# Single-residue changes in a nanobody against a DUF2384 protein

The target was a bacterial DUF2384 domain-containing protein.

Target sequence: MIQAEKIAEVMGVTCRIHSLFDLAETVAHGLPKKALQATIKHLTLDSETAKLISNQLVPPATFKRRKTRLSPQESERVERLARVYATALDVWDDDDDTRQFLFAPHAMLNQKRPIDVAFTELGARQIEQILSNIKYGLPA

Starting nanobody, numbered sequentially rather than by an antibody scheme: QLQLVESGGGLVQAGGSMRLSCAASGSIRLTWVGWHRQAPGKQRELVAAILGTTTRYDDSVKGRFTISRDNTKNTVYLQMNSLKVEDTAVYYCARHDVIREFRKYWGQGTQVTVSS

Predicted starting complex, target first:
């Protein structure tokens, strides 16, 4: 499992999170609104893609109504994508390669893109398993 | 089809050094690339592999061999130091695409002979 601090770095909330317990509590109480934009900035450099993903995580009207924090459900969706990104970055140690992995069709996903699969918790677990198999499964 | 071309093999005295190169005809990003070797009468075995900055080495070569890659040249290198007679083998470059194709590509191999 990727370290909680690595997930927190992607979301821009590193100073409060030192364990998975801290991360879980923070998500349950709602992430700061800034966590959405911090996470999106890692995921993509393309403004139209950023808008599409952002709207899918938190609809614009809903985001506008938030004063300081996202809801717990919105926070879970943001954390999920941040966790997938941090896990991929741990494998490739390069933002461009990480993004290329997330946005390219993958054979183990029936030619779906990891980013599209990662919007559900089971999909995210599947992506994390693929990444683990890539990093630790040496070619024979 | 992706092609892998090894170079740098030959004859070297024990204790010497040699650098193998493997030029790929296409991108080596997001793949495991590495080196295998096959000594006479033995099975082909993994020597070293690299994915991003993560490296793996067979125990028999740790500390003596270094794998590296240059993504702009689509080239993988194996620096072999403190060579031993038992390092004598045909060395094969391999690329394993685990994302798009589930294919493993092999070079033709290059002979490394370490004399005493």
């Amino acid at each position: 499992m990727i370290q909680a601090e690595k997930i927190a770095e992607v979301m821009g909330v590193t100073c409060r999170i030192h364990s998975l317990f801290d991360l879980a509590e923070t998500v349950a109480h709602g992430l700061p609104k800034k966590a959405l934009q911090a996470t999106i900035k890692h995921l993509t450099l393309d403004s139209e893609t950023a808008k599409l993903i952002s709207n899918q995580l938190v609809p614009p009207a809903t985001f506008k109504r938030r004063k300081t924090r996202l809801s717990p459900q919105e926070s879970e969706r943001v954390e999920r994508l941040a966790r997938v990104y941090a896990t991929a970055l741990d494998v490739w140690d390069d933002d461009d390669d990480t993004r290329q992995f997330l946005f390219a069709p993958h054979a183990m996903l029936n030619q779906k893109r990891p980013i599209d699969v990662a919007f559900t918790e089971l999909g995210a677990r599947q992506i994390e398993q693929i990444l683990s198999n890539i990093k630790y499964g040496l070619p024979a | 089809q992706l092609q892998l071309v090894e170079s740098g093999g030959g004859l070297v005295q024990a204790g010497g050094s040699m650098r193998l190169s493997c030029a790929a005809s296409g991108s080596i990003r997001l793949t495991w690339v590495g080196w295998h070797r096959q000594a006479p009468g033995k099975q082909r075995e993994l020597v070293a592999a690299i994915l991003g900055t993560t490296t793996r080495y067979d125990d028999s070569v740790k500390g003596r061999f270094t794998i590296s890659r240059d993504n702009t040249k689509n080239t993988v290198y194996l620096q072999m130091n403190s060579l031993k007679v038992e390092d004598t083998a045909v060395y094969y470059c391999a690329r394993h695409d685990v994302i798009r194709e589930f294919r493993k590509y092999w070079g033709q191999g290059t002979q490394v002979t370490v004399s005493s």

All structures were computed, and every binding outcome was inferred from them, not measured.

## R29Y

The CDR1 change R29Y was predicted to diminish binding greatly. In the starting design, the first template, R29 formed a salt bridge with target D97 and a hydrogen bond to target Q100. The mutant could not be placed reliably on the target, perhaps because neutral tyrosine cannot supply that charge pairing.

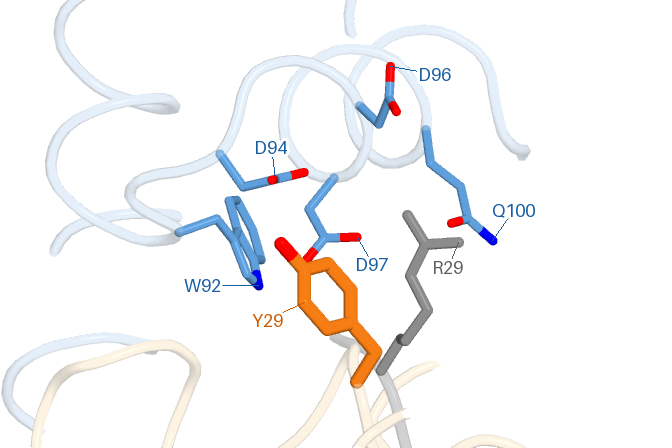
R29Y, overlaid on the template's pose near target D97 and Q100, with the old side chain gray, the new one orange and target residues blue. Only one of the repeated predictions is pictured each time, with dashes for its possible hydrogen bonds; the discussion ignores those that don't recur across predictions.

## W32R

W32R, also in CDR1, was expected to reduce affinity. The tryptophan had hydrogen-bonded to the backbone of target I134 and rested against target P139. No dependable binding geometry emerged with arginine, whose flexible, charged side chain was probably a poor substitute for a rigid ring.

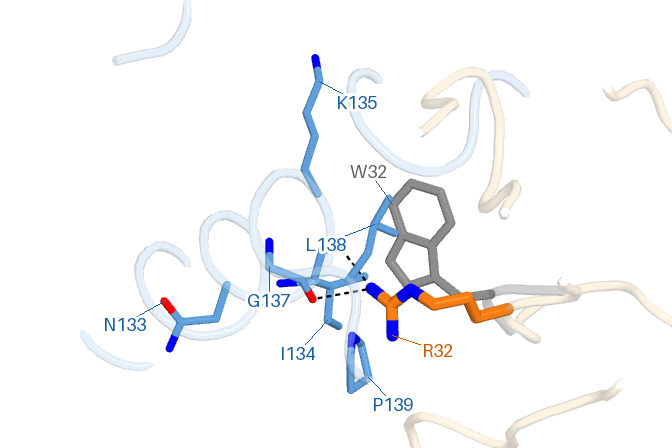
W32R beside target I134, L138 and P139.

## G52S

In CDR2, G52S was predicted to stabilize the complex. Glycine had only grazed target W92, whereas serine packed against it and hydrogen-bonded to its backbone. A small hydroxyl-bearing side chain apparently filled spare room while reaching a polar partner. This mutant became the template.

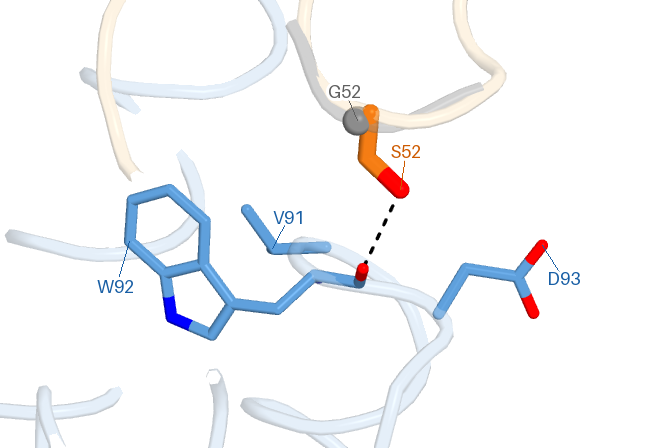
G52S beside target V91, W92 and D93.

## R56I

Binding was predicted to diminish with the CDR2 change R56I. Arginine lay against target L138 in this template, and so did isoleucine, so the contacts did not explain the difference. R56 was retained.

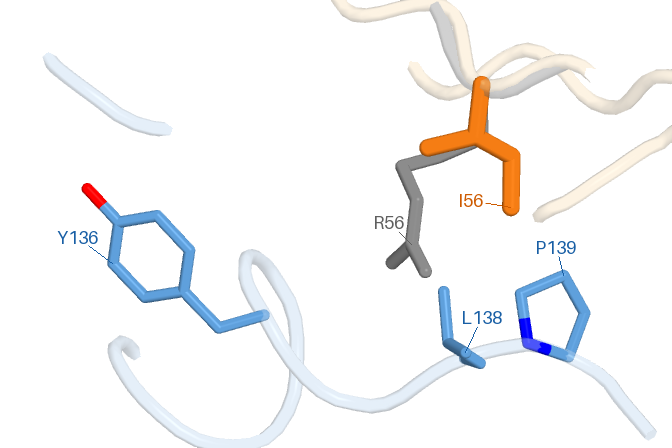
R56I near target Y136, L138 and P139.

## S52Y

The S52Y mutant was predicted to destabilize the complex severely. Serine's packing and hydrogen bond at target W92 gave way to a model with no trustworthy placement. Tyrosine also carries a hydroxyl, but its ring was probably too large to sit so near the target backbone.

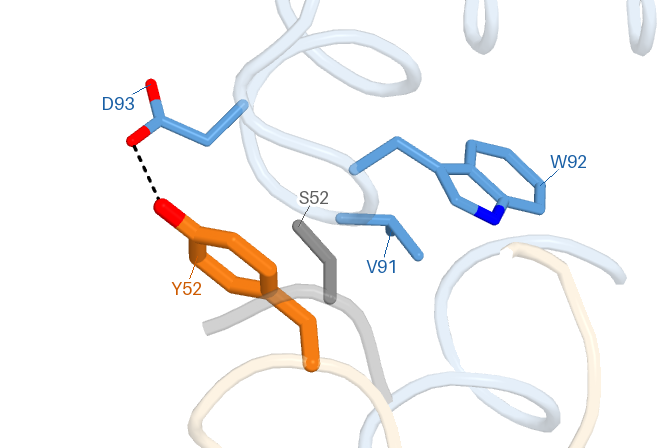
S52Y next to target V91, W92 and D93.

## L30S

Affinity was expected to fall with L30S in CDR1. Leucine had packed against target W92, D97 and Q100. Serine still touched W92 and hydrogen-bonded to D97, but no longer packed against D97 or Q100. CDR3 contacts also shifted: binder I99 traded packing on target H106 for a hydrogen bond, and its backbone bond to target A107 passed to binder R100. The new polar contacts apparently could not repay the lost packing.

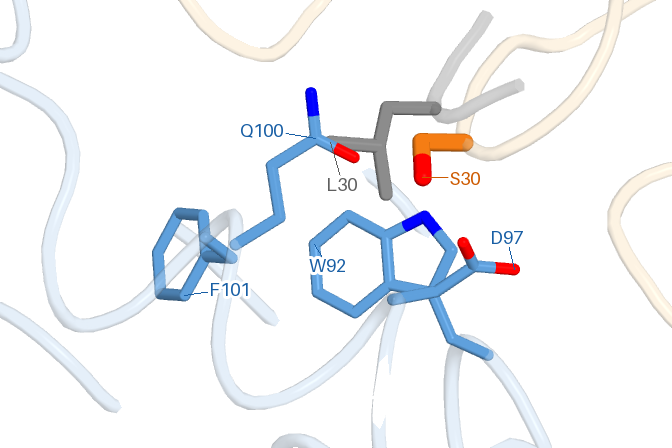
L30S among target W92, D97 and Q100.

## L30Y

A larger residue at the same position, L30Y, was predicted to diminish binding sharply. Leucine had fitted against target W92, D97 and Q100, but the tyrosine mutant had no reliable bound arrangement. Crowding was a plausible cause, though there were no contacts to confirm it.

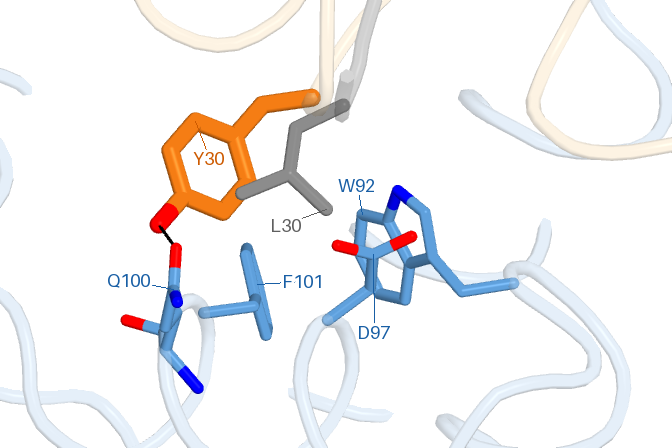
L30Y among target W92, D97 and Q100.

## L30I

L30I was expected to reduce affinity. Isoleucine kept leucine's contacts with target W92, D97 and Q100, yet binder I99 lost its packing against W92. Moving the side chain's branch point may have disturbed the way CDR1 and CDR3 shared this tryptophan. The template kept L30.

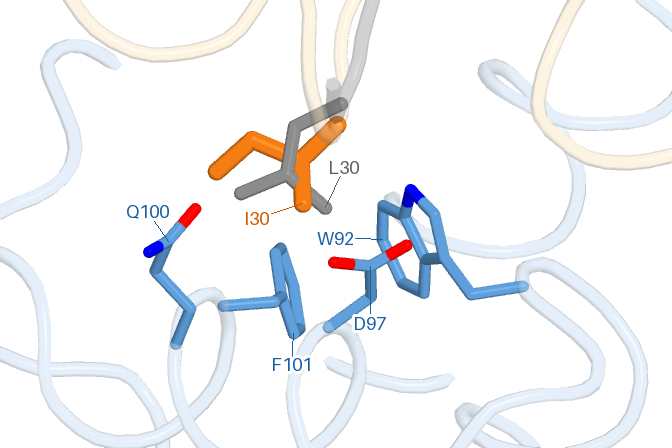
L30I with target W92, D97, Q100 and F101.

## F102Y

The CDR3 change F102Y was predicted to boost binding. Phenylalanine had contacted target A107 and M108; tyrosine lay against target H106, M108 and L138. Binder H96 gained packing on L138 and the backbone of binder V98 hydrogen-bonded to H106, although binder L51 lost contact with target I134. The added hydroxyl showed no hydrogen bond to the target, so the benefit may have come from a better-seated loop. F102Y joined G52S in the template.

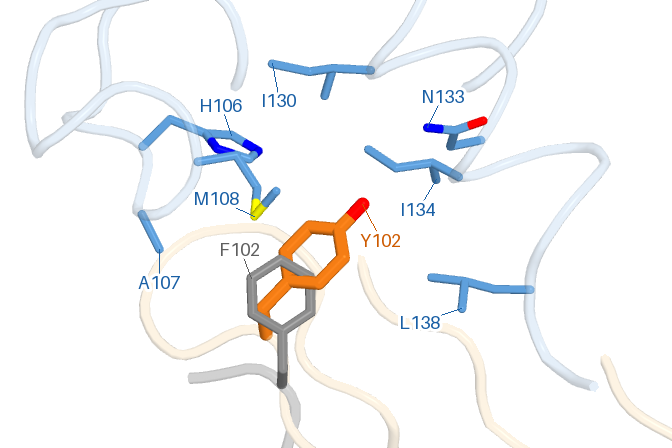
F102Y near target H106, A107, M108 and L138.

## R56A

R56A was predicted to destabilize the complex greatly. In the updated template, R56 hydrogen-bonded to the backbone of target K135 and L138, whereas alanine merely touched target P139. Binder L51 regained target I134, but binder V98 lost its bond to target H106 and binder Y102 left L138. A methyl group probably lacked both the reach and the hydrogen-bond donors useful here.

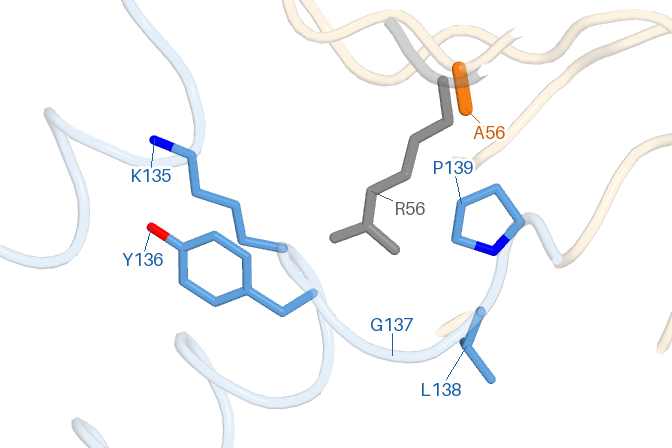
R56A beside target K135, L138 and P139.

## E101D

Shortening an acidic CDR3 side chain, E101D, was expected to enhance affinity. Both glutamate and aspartate only brushed target A107, and binder Y102 lost its packing against target L138, leaving the gain unexplained by contacts. The change was carried forward with G52S and F102Y.

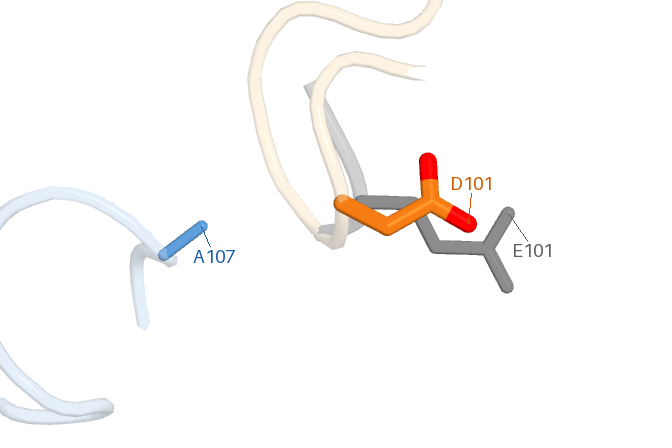
E101D next to target A107.

## W32F

A large drop in affinity was expected for W32F. Tryptophan had hydrogen-bonded to the backbone of target I134 and packed against target L138 and P139. Phenylalanine touched I134 and P139, but its smaller ring has no donor. Together with W32R, this suggested that the site favored a broad aromatic surface and a donor in the same residue.

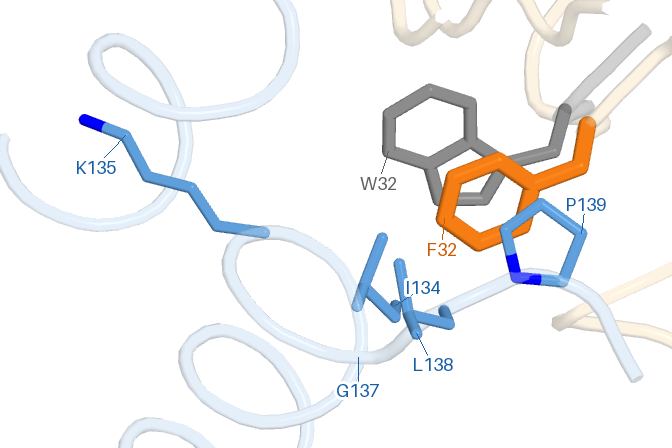
W32F near target I134, L138 and P139.

## L30Y on the template carrying D101 and Y102

In this background, L30Y was again predicted to diminish binding greatly. This time tyrosine was modelled with leucine's packing against target W92, D97 and Q100, plus hydrogen bonds to D97 and Q100. Elsewhere, binder R56 lost its bond to the backbone of target L138. Accommodating the ring may have strained the wider interface, although the contacts alone did not account for so large a penalty.

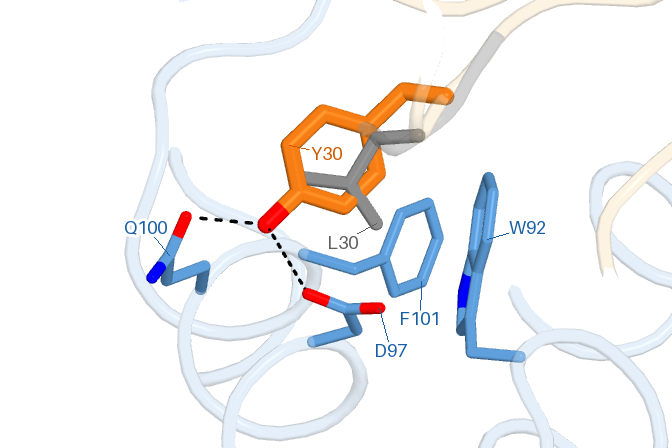
L30Y in the later template, with target W92, D97 and Q100.

## R56F

R56F was predicted to destabilize the complex. Arginine now hydrogen-bonded to the backbone of target Y136 and L138 and packed against target Y136 and P139. Phenylalanine only leaned on L138. Like isoleucine, it cost less than alanine had, albeit on a different template, suggesting that nonpolar bulk partly replaced arginine's contribution.

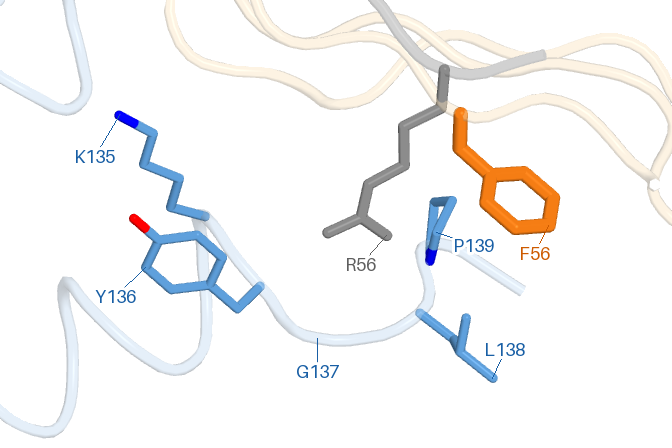
R56F beside target Y136, L138 and P139.

## L51S

The CDR2 change L51S was expected to reduce affinity substantially. Leucine had rested against target W92 in this template, and the serine mutant's position on the target was uncertain. A short polar side chain presumably could not cover the tryptophan as leucine had.

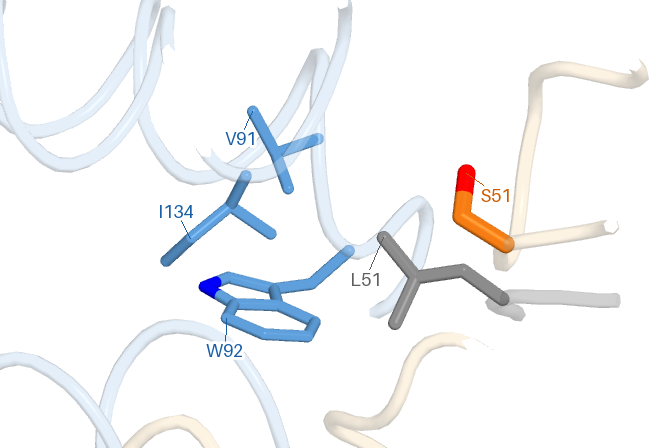
L51S near target V91, W92 and I134.

## R29Y on the template carrying S52, D101 and Y102

Here too, R29Y was predicted to destabilize the complex severely. Tyrosine preserved arginine's packing against target D97 but lost the salt bridge, which pointed to charge as the important property at this position.

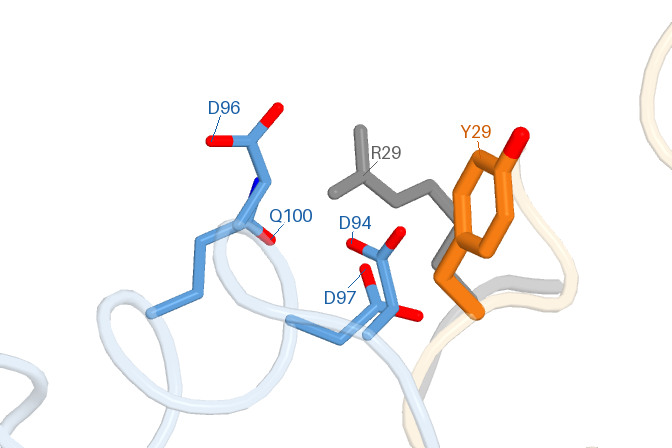
R29Y in the later template, near target D94, D96, D97 and Q100.

## The final design and the target's preferences

The best design combined G52S, E101D and F102Y, and was predicted to bind far more strongly than the starting nanobody.

Final sequence: QLQLVESGGGLVQAGGSMRLSCAASGSIRLTWVGWHRQAPGKQRELVAAILSTTTRYDDSVKGRFTISRDNTKNTVYLQMNSLKVEDTAVYYCARHDVIRDYRKYWGQGTQVTVSS

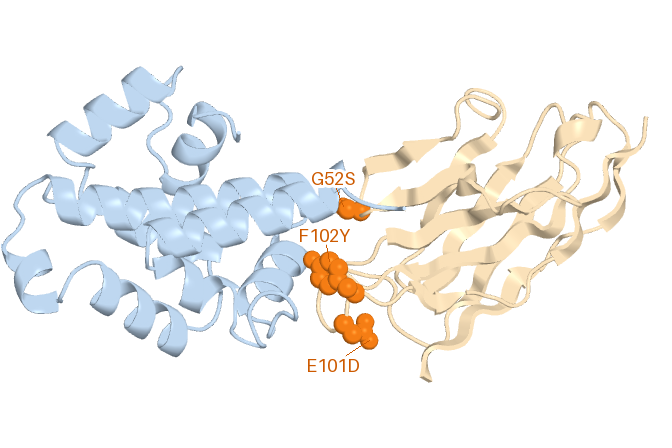
The whole final complex, with the target pale blue, the binder pale orange and the side chains of binder S52, D101 and Y102 as orange spheres.

Around target W92, the predictions favored close nonpolar packing from binder L30, L51 and I99, with a small serine at binder position 52 bonding to the target backbone. Nearby, they favored a positive charge on binder R29 to pair with target D97.

Along target I134 to P139, the preferred binder residues were W32 and R56, which combined packing with hydrogen bonds to the backbone. Facing target H106 to M108, the models favored binder Y102 and, for unclear reasons, D101. Binder V98 and I99 bonded to that loop through their backbones, while binder T53 bonded to target D93 and K104 to target A140, but none of these positions was varied.

The predictions argued against tyrosine at binder positions 29, 30 and 52, serine in place of either leucine, and even isoleucine at position 30. They also disfavored arginine or phenylalanine at position 32 and nonpolar replacements for R56.